# Designing a minibinder for a MazG-like nucleotide pyrophosphohydrolase

The target is a MazG-like nucleotide pyrophosphohydrolase from unclassified Caudoviricetes.

Target sequence, possibly a single domain: MSAYDRLRERLESTRGGFLTDLEVSVSDLEELLDEVGSGYEYAVQMADKWSGKAQDLSVVDWMSEEEARKELAYCLKNNKLRMEMGRKLFNTFALVRRRKAGEIEVVDTARQLP

Starting binder sequence: SALETIVGRKMGIVALARIAKAHPELEKEAMSAINKLMFDASKLQARTGVSDEDIEKLLKKRLKEAYGNV

In silico complex, binder last:
């Protein structure tokens, strides 16, 4: 039984009662928060005023938060390396995220048992 | 190598900046291309860990070869 299932059962057991607060396990909350947090993947998106376009998110490299923040740091550092074109480099970087696609699970088998 | 690719992209940025200065009618295209080259170089550097020191050293050498004492 997952932390999600334990917390959901706990919440459902308080339906319509007089209680407005619920005591829950810190470890169950930590487990759920880790599951939610690990459900994201990240990318760096560039946009600039010269093209009038942000980079298409369908072709970006999705990665871990740590990897994306490292790319962002290099983008910002190199953007500070002004040559004669200084202020004309009007571009912005965004750290973006999306939920990962779920793993495929077999929920049921359509085969009839003998 | 990753170092040579990154430096090559930075050399391209220098060339595009010179074009934009000499040909104002091309400025928009040149600046957009510069931004893309910088973005691509930054991603490659992050992925490969090539040091800023190695990049600066080789870039300085290549700029001297291409443009003299710049």
């Amino acid at each position: 039984m997952s932390a999600y299932d334990r917390l959901r059962e706990r919440l459902e057991s308080t339906r319509g009662g007089f209680l407005t607060d619920l005591e829950v396990s810190v470890s169950d909350l930590e487990e759920l928060l880790d599951e939610v947090g690990s459900g994201y993947e990240y990318a760096v998106q560039m946009a600039d005023k010269w093209s009038g376009k942000a980079q298409d998110l369908s072709v970006v490299d999705w990665m871990s938060e740590e990897e994306a923040r490292k790319e962002l740091a290099y983008c910002l550092k190199n953007n500070k390396l002004r040559m004669e074109m200084g202020r004309k480099l009007f571009n912005t970087f965004a750290l973006v995220r999306r939920r990962k696609a779920g793993e495929i699970e077999v929920v049921d088998t359509a085969r009839q048992l003998p | 190598s990753a170092l040579e690719t990154i430096v090559g992209r930075k050399m391209g940025i220098v060339a595009l900046a010179r074009i934009a200065k000499a040909h104002p009618e091309l400025e928009k295209e040149a600046m957009s291309a510069i931004n893309k080259l910088m973005f691509d170089a930054s991603k490659l550097q992050a992925r490969t860990g090539v040091s800023d020191e190695d990049i600066e050293k080789l870039l300085k050498k290549r700029l001297k070869e291409a443009y003299g004492n710049v």

All structures and binding effects described here come from computation, not experiment.

## Round 1

With Asn35Thr/Met38Leu/Lys43Tyr, predicted engagement with the target fades sharply relative to the starting design, which remains the template, the best design so far. All three swaps lie in the binder's second helix, where Asn35 hydrogen-bonds to target Asn91, Met38 rests against target Asn78, Asn79 and Leu89, and Lys43 meets target Glu71. The variant has no reliable binding pose, so the cause is uncertain, though branched threonine may fall short of asparagine's partner.

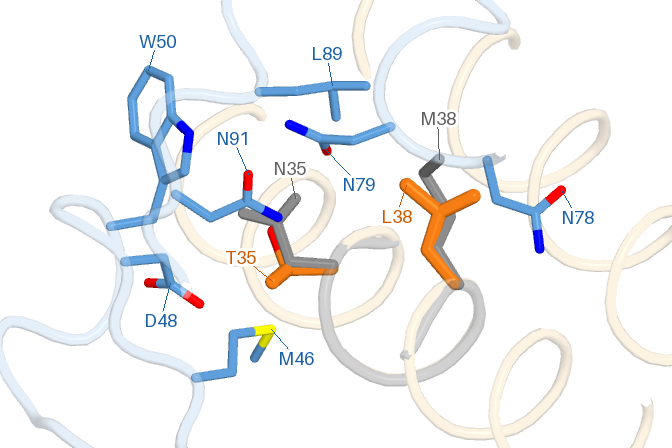
Asn35Thr and Met38Leu overlaid on the template's pose near target Asn78, Leu89 and Asn91, with old side chains gray, new ones orange and target residues blue. Throughout, dashed lines are the polar contacts of just the one model drawn; the description keeps to bonds found in a majority of the models.

## Round 2

The Phe39Tyr/Gln45Leu/Asp52Trp interface is likely far worse than the template's, and the swaps are dropped. Binder Phe39 nestles among target Val44, Met46, Gln55, Cys75 and Phe93, a largely nonpolar pocket that may resent an added hydroxyl. The variant, which cannot be placed with confidence, also gives up Gln45, lying against target Tyr74, and the third-helix Asp52, salt-bridged to target Lys77.

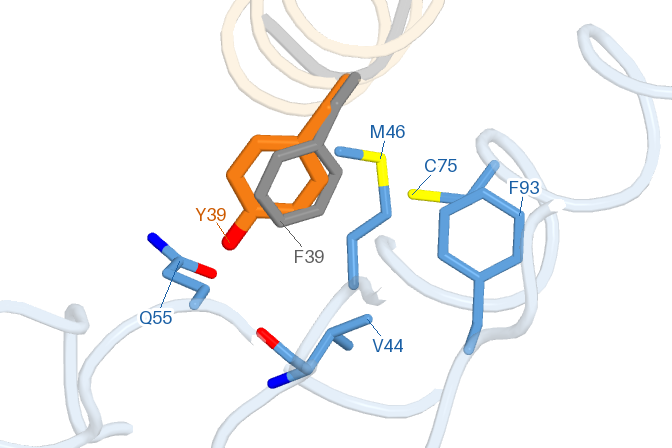
Phe39Tyr overlaid on the template's pose among target Val44, Met46, Cys75 and Phe93.

## Round 3

Under Ala22Glu/Lys28Pro/Met31Gln, interaction is predicted to be strongly disfavoured, and the template stands. Binder Lys28 and Met31 both lean on target Trp50, with Met31 also reaching target Lys88, while first-helix Ala22 has no lasting contact. No dependable pose emerges. Proline could distort the second helix, and polar glutamine is probably a poorer cover for an indole ring than methionine.

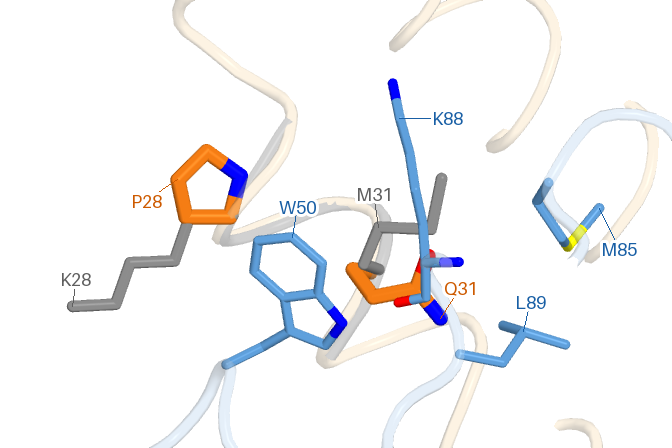
Met31Gln and Lys28Pro overlaid on the template's pose near target Trp50 and Lys88.

## Round 4

The Met31Glu/Lys36Asn/Lys43Arg variant's engagement likely fades, and it is set aside. Its placement is uncertain. Binder Lys36 only grazes target Met46, and arginine preserves the positive charge beside target Glu71. Suspicion therefore falls on position 31, where a carboxylate replaces nonpolar packing against target Trp50, although that swap is not tested alone.

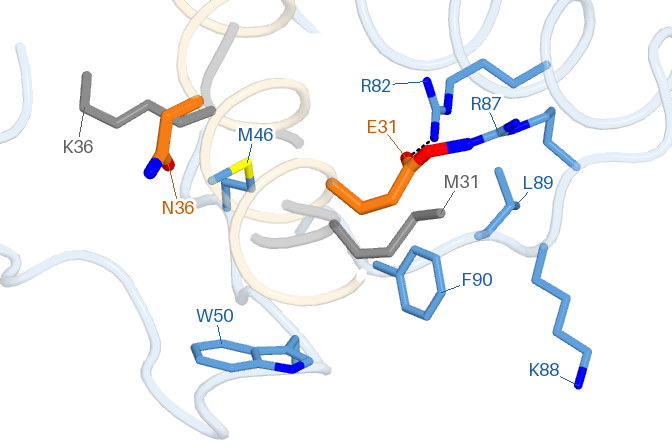
Met31Glu and Lys36Asn with target Met46, Trp50 and Lys88.

## Round 5

The Arg18Lys/Ile34Asp/Thr48Ser interface is likely better than the template's, and this variant becomes the new template. Binder Ile34 lies against target Leu89, whereas Asp34 forms salt bridges with target Arg82 and Arg87. Binder Asn35 also gains a hydrogen bond to Arg82, while Met38 loses touch with Leu89.

Positions 18 and 48 make no persistent contact before or after. Charge pairing is thus the most plausible explanation: beside arginines, an acid may be worth more than a hydrophobic contact.

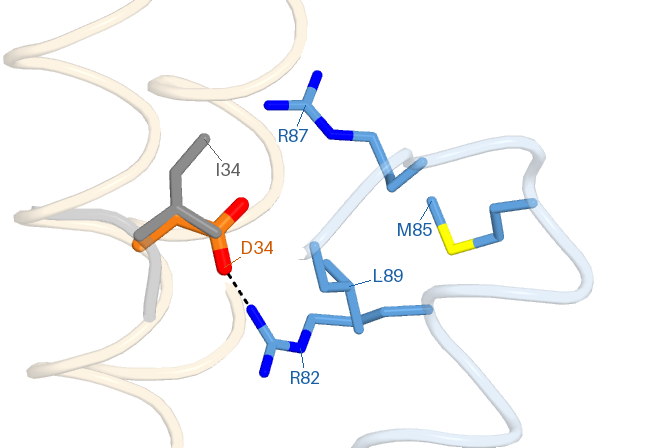
Ile34Asp with target Arg82, Arg87 and Leu89.

## Round 6

Under Asn35Val/Ser42Trp/Arg47Tyr, interaction is expected to be heavily disfavoured, so the template is kept. Binder Asn35 now hydrogen-bonds to target Asp48, Arg82, Asn91 and the Leu89 backbone, which valine's side chain cannot do. Little Ser42 bonds to target Asn78, and Arg47, late in the second helix, pairs with target Asp61 and Glu71. Lost polar bonds or tryptophan's bulk could each explain why no convincing pose is found.

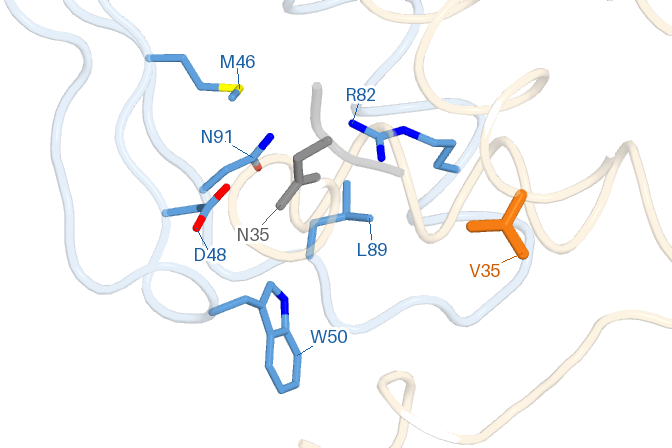
Asn35Val overlaid on the template's pose near target Asp48, Arg82, Leu89 and Asn91.

## Round 7

With Lys36Gly/Arg47Ile/Asp52Glu, engagement likely falls steeply, and the swaps are discarded. The complex is poorly defined. Isoleucine cannot reproduce binder Arg47's salt bridges to target Asp61 and Glu71, and glycine may loosen the middle of the second helix. Glu52 retains the charge that pairs with target Lys77, but on a longer arm.

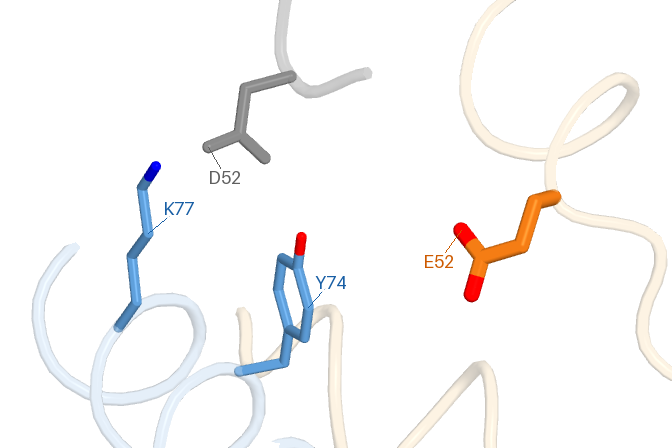
Asp52Glu overlaid on the template's pose beside target Tyr74 and Lys77.

## Round 8

The Glu27Asp/Ala46Ile/Asp52Glu interface is likely much poorer than that of the template, which stays. Binder Ala46 fits closely against target Lys70, Glu71 and Tyr74, with a backbone hydrogen bond to Lys70, so isoleucine may be too large there. Without a trustworthy pose, this cannot be separated from shortening Glu27 beside target Trp50 or lengthening Asp52 beside target Lys77.

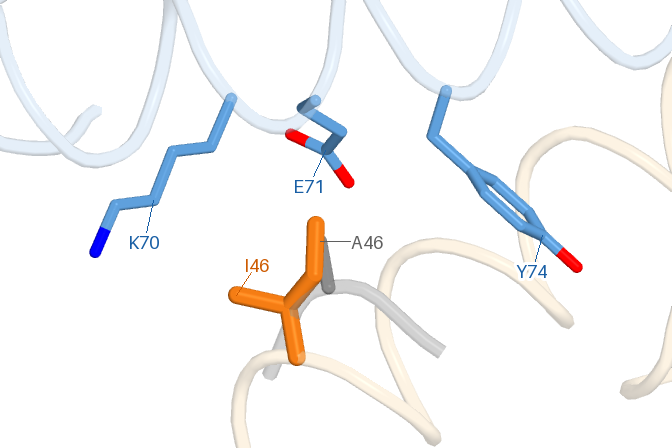
Ala46Ile with target Lys70, Glu71 and Tyr74.

## Round 9

Under Asp34Ala/Phe39Leu/Lys43Glu, predicted interaction is greatly disfavoured, and none of the swaps is retained. Each offers a possible reason for the unsettled pose. Alanine removes the acid facing target Arg82 and Arg87, leucine may underfill the pocket around target Phe93, and Glu43 brings a like charge toward target Glu71.

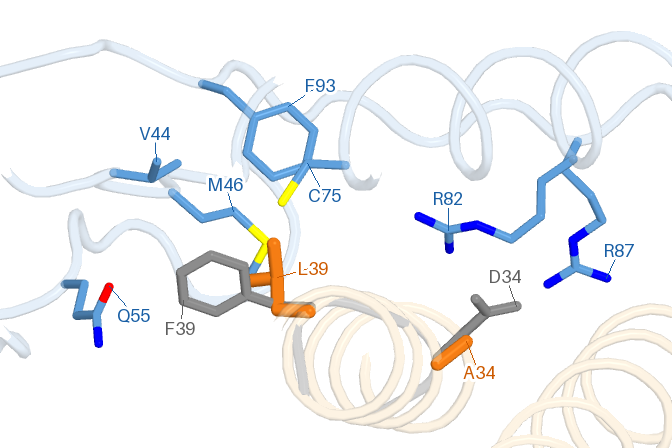
Phe39Leu and Asp34Ala overlaid on the template's pose near target Met46, Arg82, Arg87 and Phe93.

## Round 10

The Glu27Thr/Asn35Asp/Arg47His variant's engagement likely fades severely, leaving the template in place. No pose is secure. Aspartate matches binder Asn35 in shape, but cannot donate side-chain hydrogen bonds and may repel target Asp48. Histidine, short and mostly neutral, seems a poor substitute for arginine at target Asp61 and Glu71, and threonine shortens the side chain beside target Trp50.

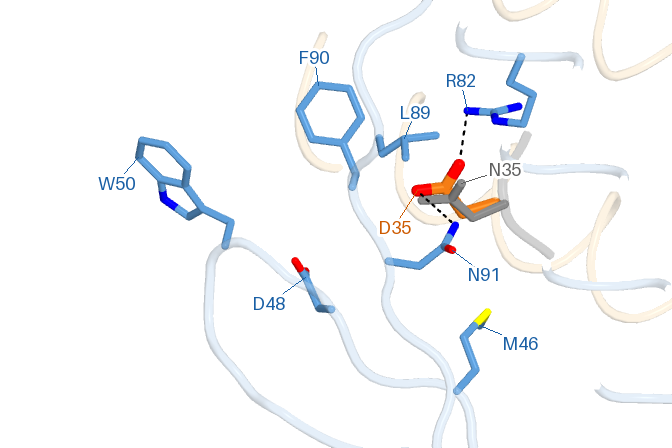
Asn35Asp with target Asp48, Arg82, Leu89 and Asn91.

## Round 11

The Arg9Leu/Met38Ser/Asp52Tyr interface is likely better than the template's, and the variant takes over that role. Binder Tyr52 trades aspartate's salt bridge for packing along target Tyr74, Lys77 and Asn78, plus a hydrogen bond to Asn78. Where Met38 only presses against target Asn78 and Arg82, Ser38 hydrogen-bonds to Arg82. Position 9 stays clear of the target.

Binder Lys10 loses a hydrogen bond to Asn78, and Glu27 leaves target Trp50. The new contacts apparently outweigh these losses, though how the swaps share the credit is unknown.

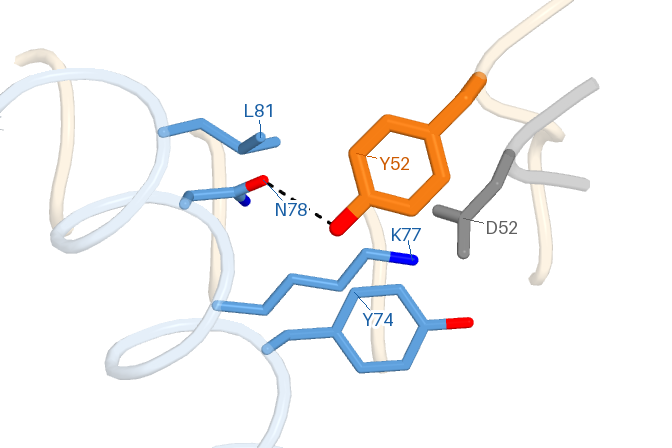
Asp52Tyr with target Tyr74, Lys77, Asn78 and Leu81.

## Round 12

Under Ala17Leu/Ala22Glu/Lys28Arg, interaction is predicted to be far less favoured, and the template is unchanged. In the binder's first helix, Ala17 just brushes target Arg87 and Ala22 has no regular partner. Arginine at 28 keeps a long, positive side chain beside target Trp50. These contacts do not explain the loss of a credible pose.

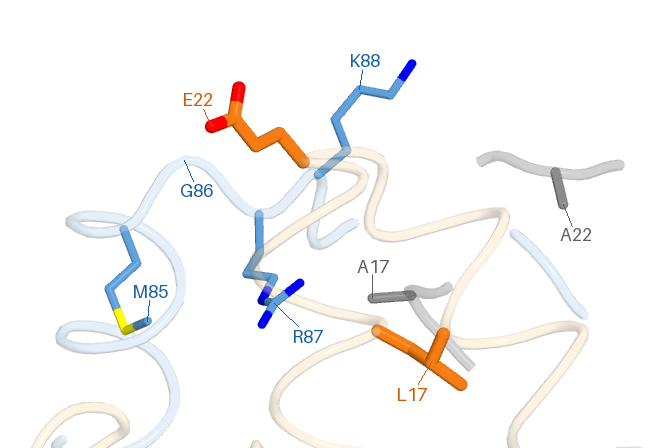
Ala17Leu and Ala22Glu overlaid on the template's pose near target Met85, Arg87 and Lys88.

## Round 13

With Ala17Leu/Lys28Arg/Arg62Glu, engagement likely drops sharply, and the variant is rejected. It repeats the previous round's swaps near target Arg87 and Trp50, adding a charge reversal at a third-helix position with no stable target contact. Again the binder cannot be placed reliably, and the contacts offer no clear reason.

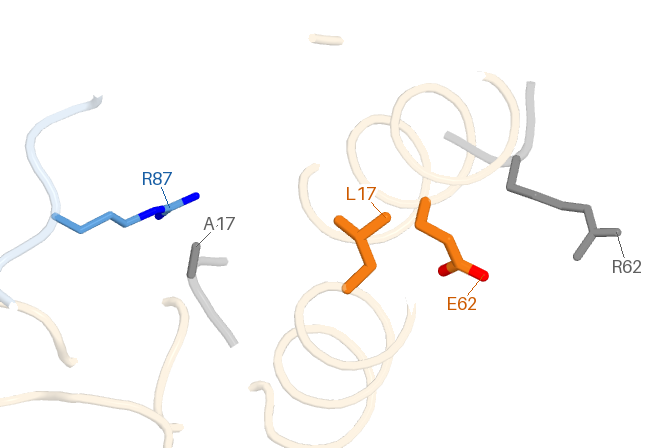
Ala17Leu and Arg62Glu overlaid on the template's pose, with target Arg87.

## Round 14

The Lys28Pro/Lys36Arg/Phe39His interface is likely far worse than the template's, and is not carried forward. Here a pose does emerge. Binder His39 keeps target Met46 and hydrogen-bonds to target Glu71, but gives up phenylalanine's packing with Val44, Gln55, Cys75 and Phe93. Pro28 loses target Trp50, while Arg36, like lysine, only skims Met46.

Binder Arg47 also loses its salt bridges to target Asp61 and Glu71, although Lys43 picks up Asp61. The new polar contacts seem poor compensation for a vacated hydrophobic pocket and these other losses.

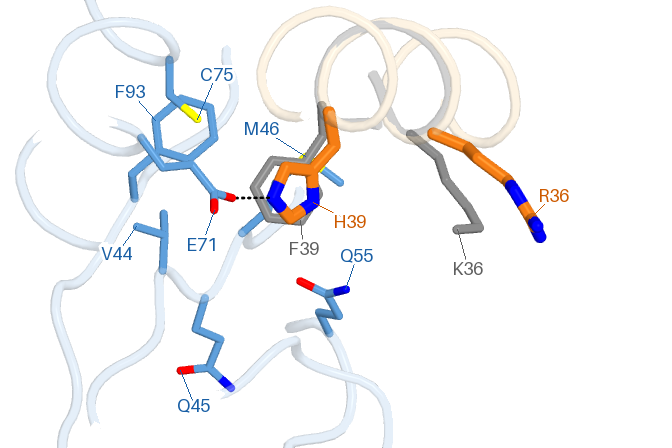
Phe39His and Lys36Arg with target Val44, Met46, Glu71, Cys75 and Phe93.

## Round 15

Under Glu27Phe/Met31Lys/Arg47Lys, modelled interaction is strongly disfavoured, so the template holds. The pose is indeterminate. Binder Glu27 has only slight contact with target Lys88, but Met31 covers target Trp50 and again gives way to a charged residue. Lysine at 47 keeps the charge, yet may span target Asp61 and Glu71 less well than arginine's broad guanidinium group.

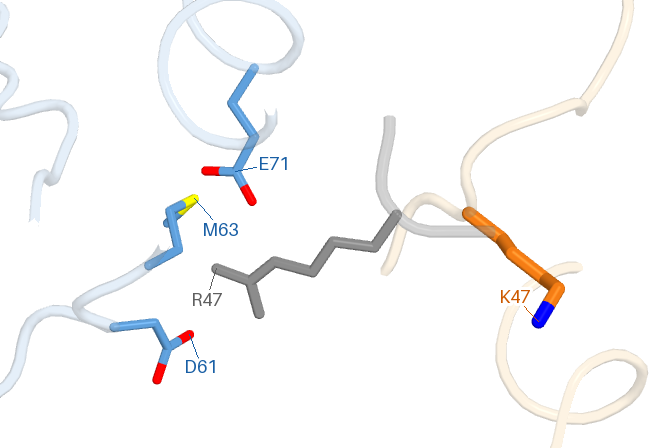
Arg47Lys overlaid on the template's pose near target Asp61, Met63 and Glu71.

## Round 16

The Lys28Met/Ser42Tyr/Lys43Phe variant's engagement likely weakens greatly, and it is passed over. Binder Ser42 sits against target Tyr74 and Cys75 while bonding to Asn78. As with tryptophan earlier, an aromatic ring here accompanies an unresolved pose, suggesting limited room. The other swaps remove positive charges beside target Trp50 and Glu71 and may also contribute.

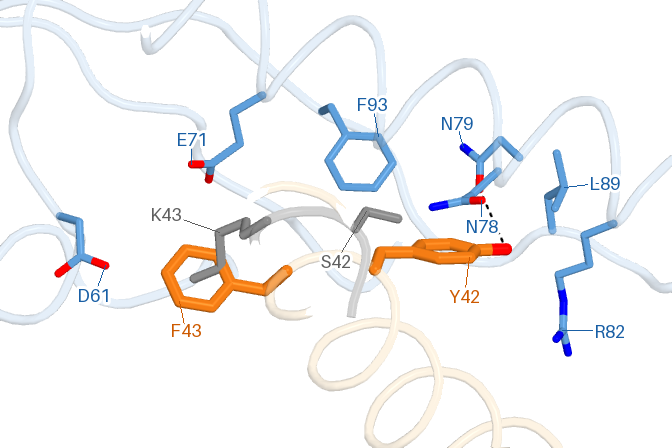
Ser42Tyr and Lys43Phe with target Glu71, Asn78, Arg82 and Phe93.

## Round 17

The Lys28Arg/Asp40Glu/Arg62Glu interface is likely better than the template's, and this variant replaces it. Binder Arg28 keeps lysine's packing on target Trp50 and adds a hydrogen bond to that residue's backbone. Positions 40 and 62 remain off the interface. Meanwhile, binder Asn35 loses its bond to target Asn91, and Phe39 its contact with target Gln55.

The backbone bond may help, but Lys28Arg also appears in rounds 12 and 13, so any benefit evidently depends on the accompanying swaps.

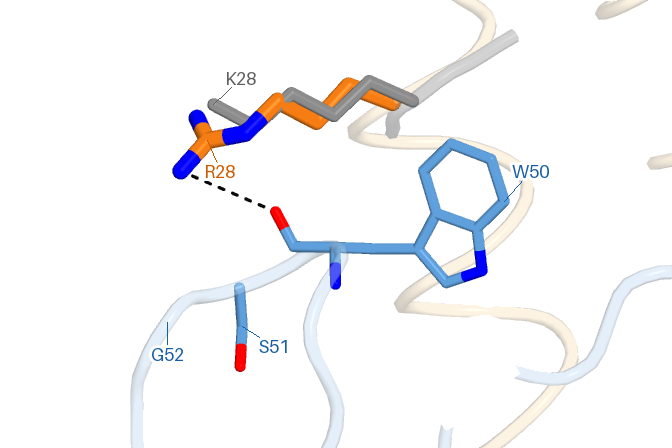
Lys28Arg with target Trp50, Ser51 and Gly52.

## Round 18

Under Met31Ala/Lys43His/Ala46Glu, interaction is expected to be much disfavoured, and the template is retained. No firm pose is obtained. Alanine probably leaves target Trp50 less covered, histidine weakens the positive charge beside target Glu71, and Glu46 puts a larger, acidic side chain into the snug site next to that same glutamate.

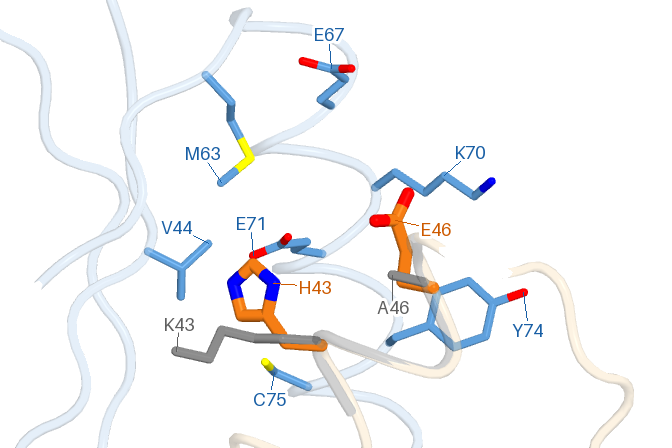
Ala46Glu and Lys43His overlaid on the template's pose near target Lys70, Glu71 and Tyr74.

## Round 19

With Ala2Pro/Ala17Leu/Ala30Val, engagement likely intensifies, and the variant becomes the template. Binder Leu17 settles against target Arg87, which alanine scarcely reaches, while positions 2 and 30 have no sustained contact either way. Binder Glu27 regains its starting salt bridge to target Lys88, and Asn35 its bond to target Asn91.

Leucine may suit arginine's aliphatic stem, but cannot take sole credit. This design contains every swap from round 13 yet fares much better in the predictions, a difference the contacts do not explain.

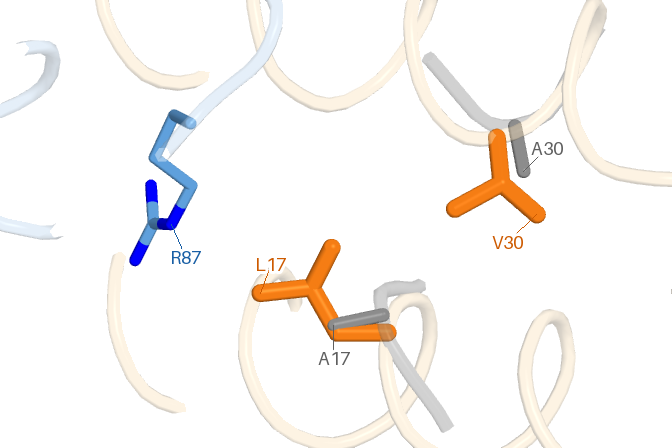
Ala17Leu and Ala30Val with target Arg87.

## What the target wants

The best design combines the swaps of rounds 5, 11, 17 and 19. Its interface is confidently modelled, and its predicted binding is far better than that of the starting design.

Final binder sequence: SPLETIVGLKMGIVALLKIAKAHPELEREVMSADNKLSFEASKLQARSGVSYEDIEKLLKKELKEAYGNV

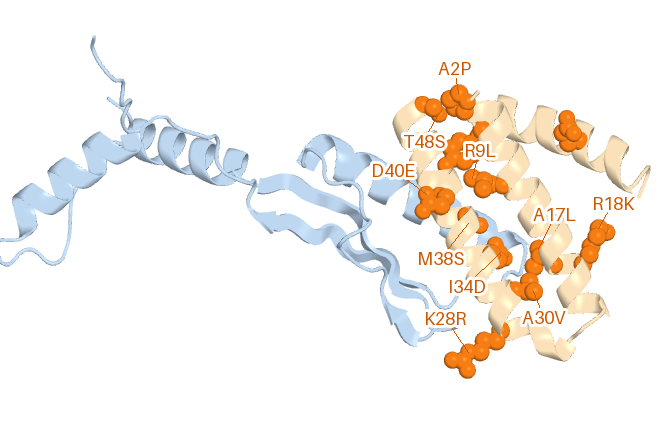
The whole final complex, with the target pale blue, the binder pale orange and side chains that differ from the start shown as orange spheres.

Because the swaps come in groups, individual preferences are inferences. The predictions favour an interface carried by the binder's second helix, with Phe39 filling the pocket of target Val44, Met46, Cys75 and Phe93, and Met31 and Arg28 resting on target Trp50. Around these, they favour matched charges: binder Asp34 for target Arg82 and Arg87, Glu27 for Lys88, and Lys43 and Arg47 for the acidic patch of Asp61 and Glu71.

Compact polar residues suit the centre, where binder Asn35 bonds to target Asp48, Arg82, Asn91 and the Leu89 backbone, Ser38 to Arg82, and Ser42 to Asn78. From the flanking helices, binder Tyr52 lies along target Tyr74, Lys77, Asn78 and Leu81, and, in a suitable background, Leu17 meets target Arg87.

On the binder, the predictions argue against bulk at positions 42 and 46, polar or shortened side chains at 31, proline at 28, and replacing Asn35, Phe39, Lys43 or Arg47, even with close chemical relatives.